Scientist: The target is a bacterial ribosomal subunit interface protein: MIIQFNTGDVTFFEEDQQYFEKRLQGITKYLGKHAGDEDSVRIEVKLSKDKHHSGDKFHGKLYMTSPHGGKFMAEADNEDIKGLADKLKKSLREQVIKFNETH

The starting minibinder is: SLLKKLLKELEKAKKKLEKRPDKEFKEAVKVLLAVGKILKDFYGFTDFDFFFEQVEKGVLTADNVIAHLEDAIAFVKVQMKLENQ

All the structures and binding changes we discuss come from computer predictions, not measurements.

The first trial makes N64L, E70S and D71R in the binder's helix 4. N64 hydrogen-bonds to target D86, and E70 pairs with target K90. D71 forms salt bridges with target R23, K89 and R93, plus a backbone hydrogen bond with Y30. Is this variant a stronger binder?

Colleague: No, it is predicted to be much weaker, and no reliable pose emerges. Putting arginine among positive side chains probably causes repulsion, though the other edits also remove polar partners. The starting design remains the parent sequence.

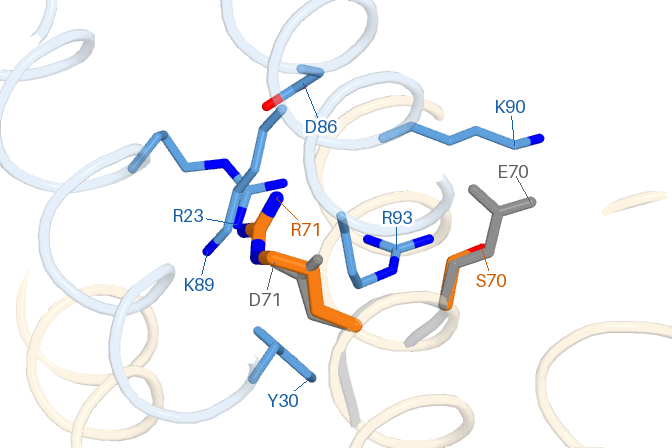
D71R and E70S overlaid on the parent's pose, with old side chains gray, new ones orange, and target residues, including R23, K89, K90 and R93, blue. Dashes in these pictures mark polar contacts in a single prediction; a bond that most other predictions lack is treated as absent in the text.

Scientist: F50 in helix 3 rests against target Y19, K22 and R23. In helix 4, F75 touches target K29 and K81 pairs with target E101. Is F50V with F75I and K81Y worth pursuing?

Colleague: No, predicted binding is far worse, with no trustworthy placement. Valine may be too small to cover the phenylalanine's patch, and tyrosine cannot replace the lysine's charge.

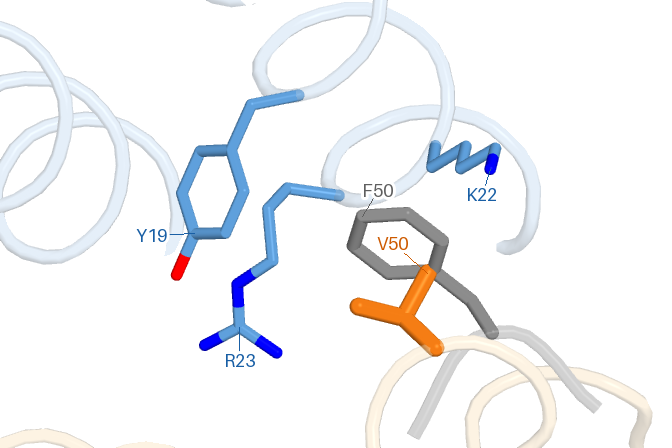
F50V beside target Y19, K22 and R23.

Scientist: What is the impact of E70Q with K81Y, at the helix 4 salt bridges to target K90 and E101?

Colleague: Computed binding strength drops sharply, and the pose is uncertain. Both edits remove a charge, which suggests that at least one of those pairings matters.

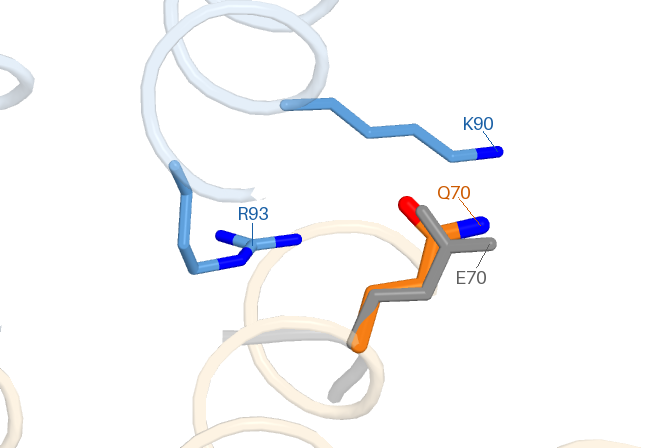
E70Q beside target K90 and R93.

Scientist: In helix 3, D47 pairs with target K89, while F50 covers target Y19, K22 and R23. Do D47E and F50D leave binding unchanged?

Colleague: No, predicted binding falls a long way. E47 keeps the salt bridge and touches target G26, but D50 retains only target K22. Binder E53 gains a salt bridge to target K22, and binder V78 meets target Y30. The lost aromatic packing probably outweighs these additions.

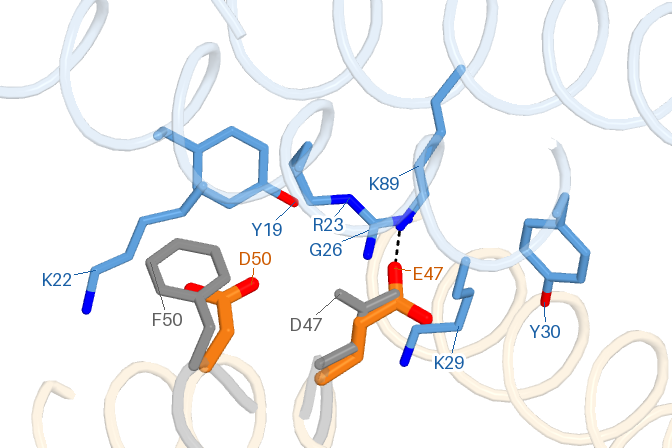
D47E and F50D with target Y19, K22, R23, G26 and K89.

Scientist: F50S changes that same phenylalanine, and A67G changes a helix 4 residue lying against target D86. Does the pair bind more strongly than the parent sequence?

Colleague: No, far more weakly in the prediction, without a dependable pose. Both edits remove packing surface, and glycine may also loosen the helix.

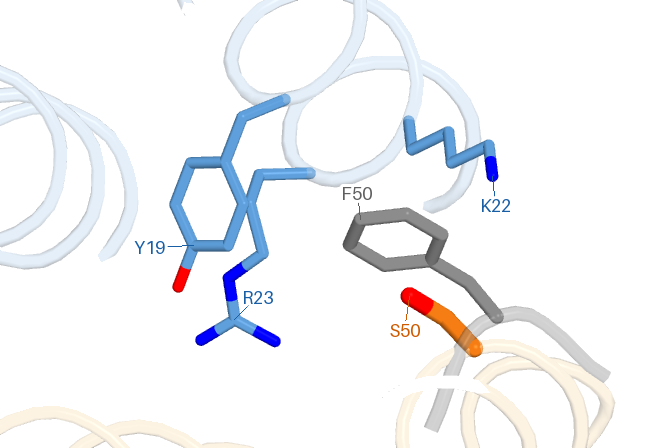
F50S beside target Y19, K22 and R23.

Scientist: Is D71N with A74W worth pursuing? In helix 4, D71 pairs with target R23, K89 and R93, and A74 sits against that same R93.

Colleague: No, it is expected to bind much worse. Its placement is unresolved, but asparagine lacks the charge that suits this basic cluster, and tryptophan could crowd it.

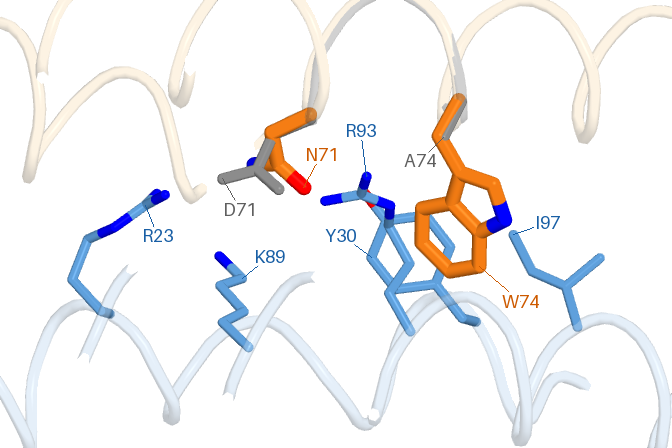
A74W and D71N overlaid on the parent's pose, near target R23, K89, R93 and I97.

Scientist: Loop residue T46 grazes target K29. In helix 4, H68 lies against target R23 and F75 against target K29. What do T46N, H68F and F75G do to binding?

Colleague: Predicted binding strength increases, and this becomes the parent sequence. N46 has no lasting contact, F68 still meets target R23, and G75 makes a backbone hydrogen bond with target Y30, which binder V78 now touches too. Phenylalanine may lie well along the arginine, and removing the ring at 75 may let the helix settle closer, but neither effect is isolated.

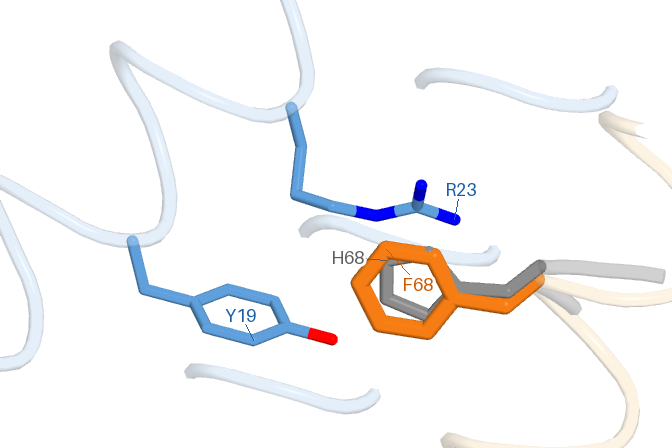
H68F beside target Y19 and R23.

Scientist: Do F50N and D71K leave binding unchanged? They replace the ring on target Y19, K22 and R23 and the acid facing the basic cluster.

Colleague: No, computed binding goes down steeply, and no convincing pose is found. Lost packing and repulsion of the new lysine are both plausible causes.

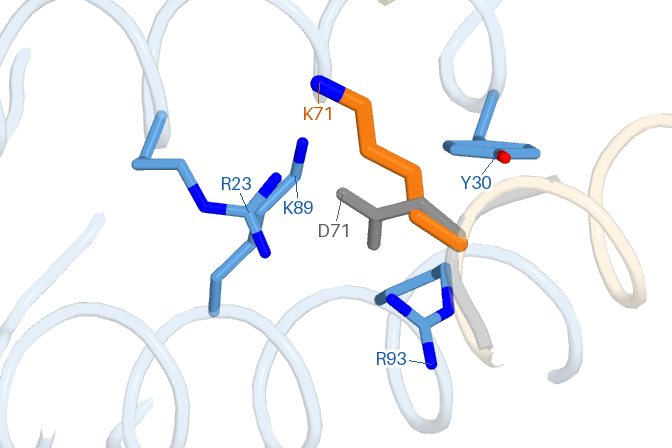
D71K overlaid on the parent's pose, near target R23, Y30, K89 and R93.

Scientist: L60I alters a loop residue with no regular target contact, and D71A again replaces the acid at the cluster. Is that a stronger binder?

Colleague: No, it is predicted to be much weaker, with an uncertain pose. Losing the salt bridges is the likelier cause, although the loop edit could affect the fold.

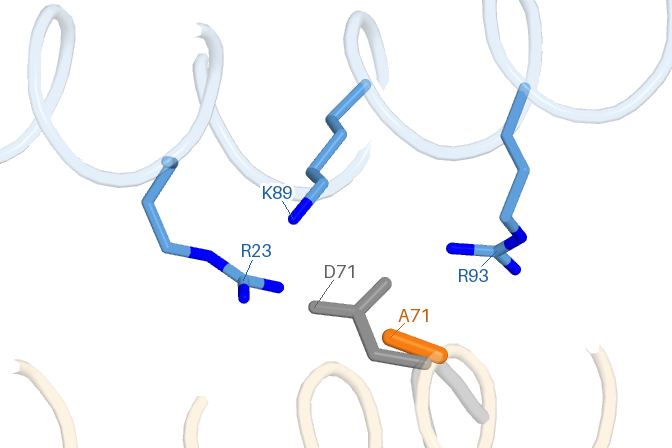
D71A overlaid on the parent's pose, near target R23, K89 and R93.

Scientist: Loop residue F45 brushes target K29, and A67 rests on target D86. Is F45M with A67R worth pursuing?

Colleague: No, modelled binding is far worse, and the binder cannot be placed reliably. Arginine might seem a natural partner for aspartate, but it may be too long for the space alanine occupies. F45M could contribute too.

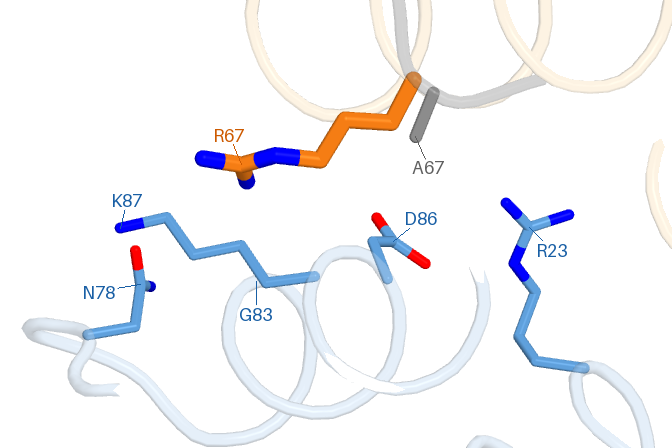
A67R near target R23, G83, D86 and K87.

Scientist: How do F50E, N64F and D71S affect binding? The old residues meet the target's Y19 patch, D86 and basic cluster, respectively.

Colleague: Predicted strength decreases greatly. There is no clear pose to inspect, but giving up aromatic packing, a hydrogen bond and salt bridges together probably removes too much support.

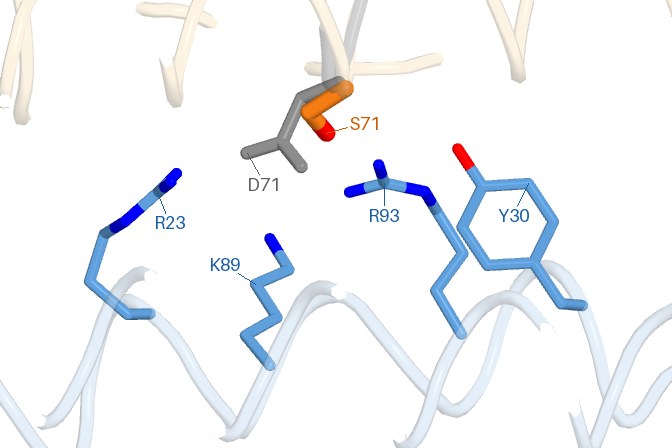
D71S overlaid on the parent's pose, near target R23, Y30, K89 and R93.

Scientist: F48 in helix 3 has no persistent target contact, while A67 touches target D86. Do F48Y and A67S leave binding unchanged?

Colleague: No, predicted binding goes up, and both edits join the parent sequence. S67 stays against target D86 and adds a hydrogen bond to target R23, while binder F68 reaches target Y19. Serine seems small enough to fit while offering a useful hydroxyl. Y48 makes no lasting contact, so any contribution from it is unexplained.

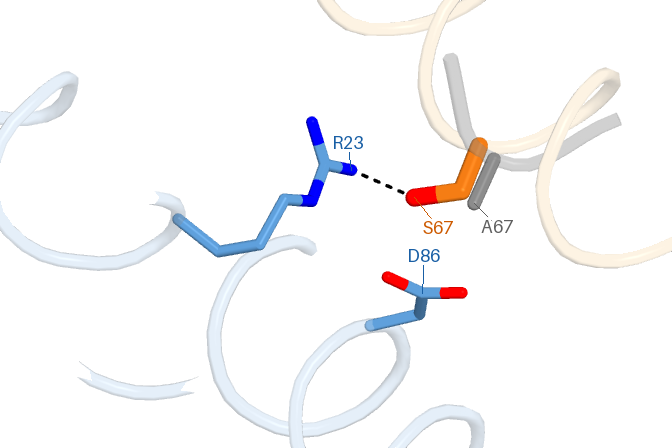
A67S with target R23 and D86.

Scientist: E53 in helix 3 has no stable target partner, and D71 still engages the basic cluster. Is E53K with D71G stronger than the parent sequence?

Colleague: No, it is computed to be much weaker, with no credible pose. Glycine removes the acid and may destabilize the helix, while the added lysine may be unwelcome near such a positive surface.

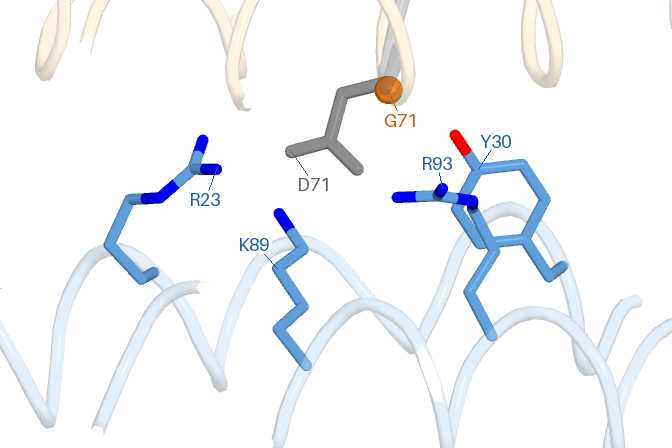
D71G overlaid on the parent's pose, near target R23, Y30, K89 and R93.

Scientist: K14 in helix 1 makes no consistent target contact, and G75 now only skims target K29 and Y30. Is K14A with G75E worth pursuing?

Colleague: Yes, it is predicted to bind better and becomes the parent sequence. E75 forms a salt bridge with target K29 and a hydrogen bond with target Y30. Binder Y43 and G44 gain backbone hydrogen bonds with that lysine, and binder D47 switches from it to target K89. Binder F68 loses target Y19, and D71 loses its backbone bond with target Y30. Glutamate's pairing is the likeliest benefit, though A14, still without a partner, could act indirectly.

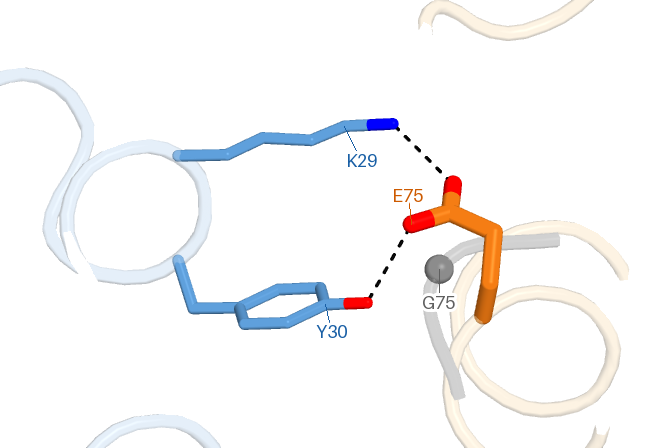
G75E beside target K29 and Y30.

Scientist: What is the impact of F50N with E75D? F50 covers target Y19, K22 and R23, and E75 holds target K29 and Y30.

Colleague: Expected binding strength falls sharply. D75 keeps both partners, but N50 touches only target K22. Binder Y43 and G44 lose their bonds with target K29, and V78 leaves target I97. Binder F45 and D47 now engage target K29, with D47 also touching target G26. Losing the ring probably matters most, though the shorter acid may shift the fit.

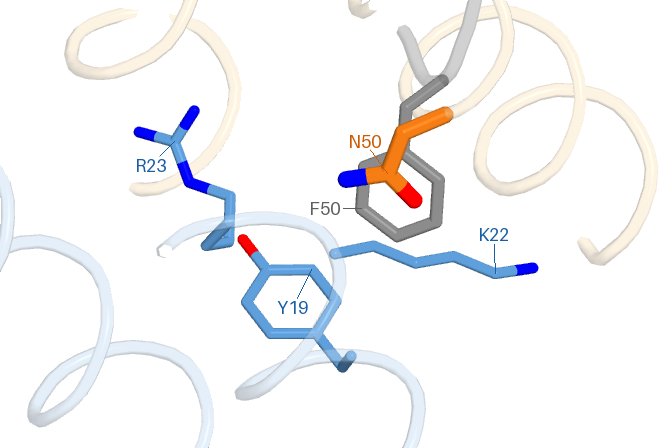
F50N beside target Y19, K22 and R23.

Scientist: Loop residue G44 has a backbone hydrogen bond with target K29, and D47 pairs with target K89. Do G44Q and D47Y leave binding unchanged?

Colleague: No, predicted binding is far lower. Q44 keeps the backbone bond. Y47 lies against target R23, G26 and K89, hydrogen-bonding to that lysine and the arginine's backbone. However, the salt bridge is gone and binder V78 loses target I97, so the added contacts may not repay the lost charge and altered fit.

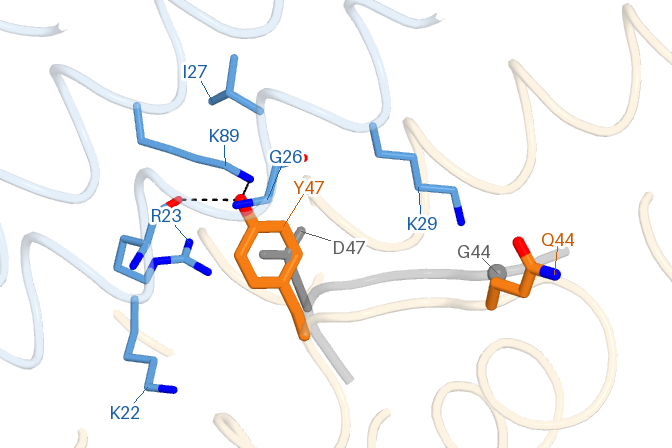
D47Y and G44Q with target R23, G26, K29 and K89.

Scientist: Which design comes out best overall?

Colleague: The one carrying K14A, T46N, F48Y, A67S, H68F and F75E, the last reached by way of glycine. It is predicted to bind far better than the start, with a confidently modelled interface.

Its sequence is: SLLKKLLKELEKAAKKLEKRPDKEFKEAVKVLLAVGKILKDFYGFNDYDFFFEQVEKGVLTADNVISFLEDAIAEVKVQMKLENQ

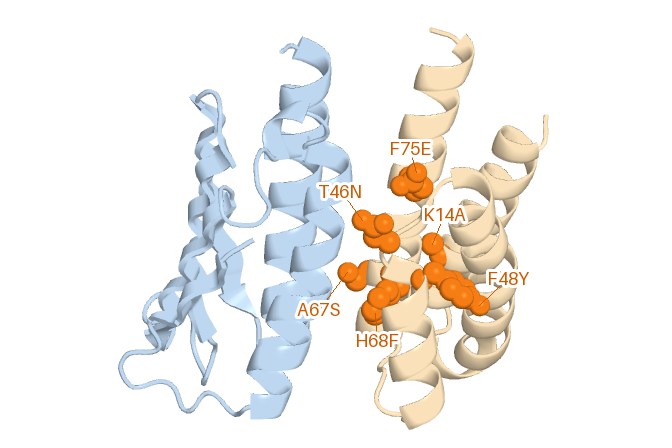
The final complex, with the target pale blue, the binder pale orange and side chains that differ from the start as orange spheres.

Scientist: So what does this target want from a binder?

Colleague: The predictions favor acids facing its basic helical surface, mostly from the binder's helix 4. Binder D71 pairs with target R23, K89 and R93, supported by D47 at target K89, E70 at target K90, and E75 at target K29 and Y30. Binder K81 supplies the opposite charge for target E101.

They also favor aromatic rings at binder positions 50 and 68, with F50 covering target Y19, K22 and R23, and F68 against that arginine. Compact polar side chains suit positions 64 and 67, where asparagine bonds to target D86 and serine to target R23. Binder A74 and V78 add modest nonpolar surfaces against target R93, Y30 and I97.

Every trial combines edits, so individual roles remain inferences. Still, every variant that replaces F50 or D71 is predicted to bind far worse. The predictions favor keeping both, avoiding bulk at 67, and preserving the charges at 47, 70 and 81, even when a neutral replacement would touch more of the target.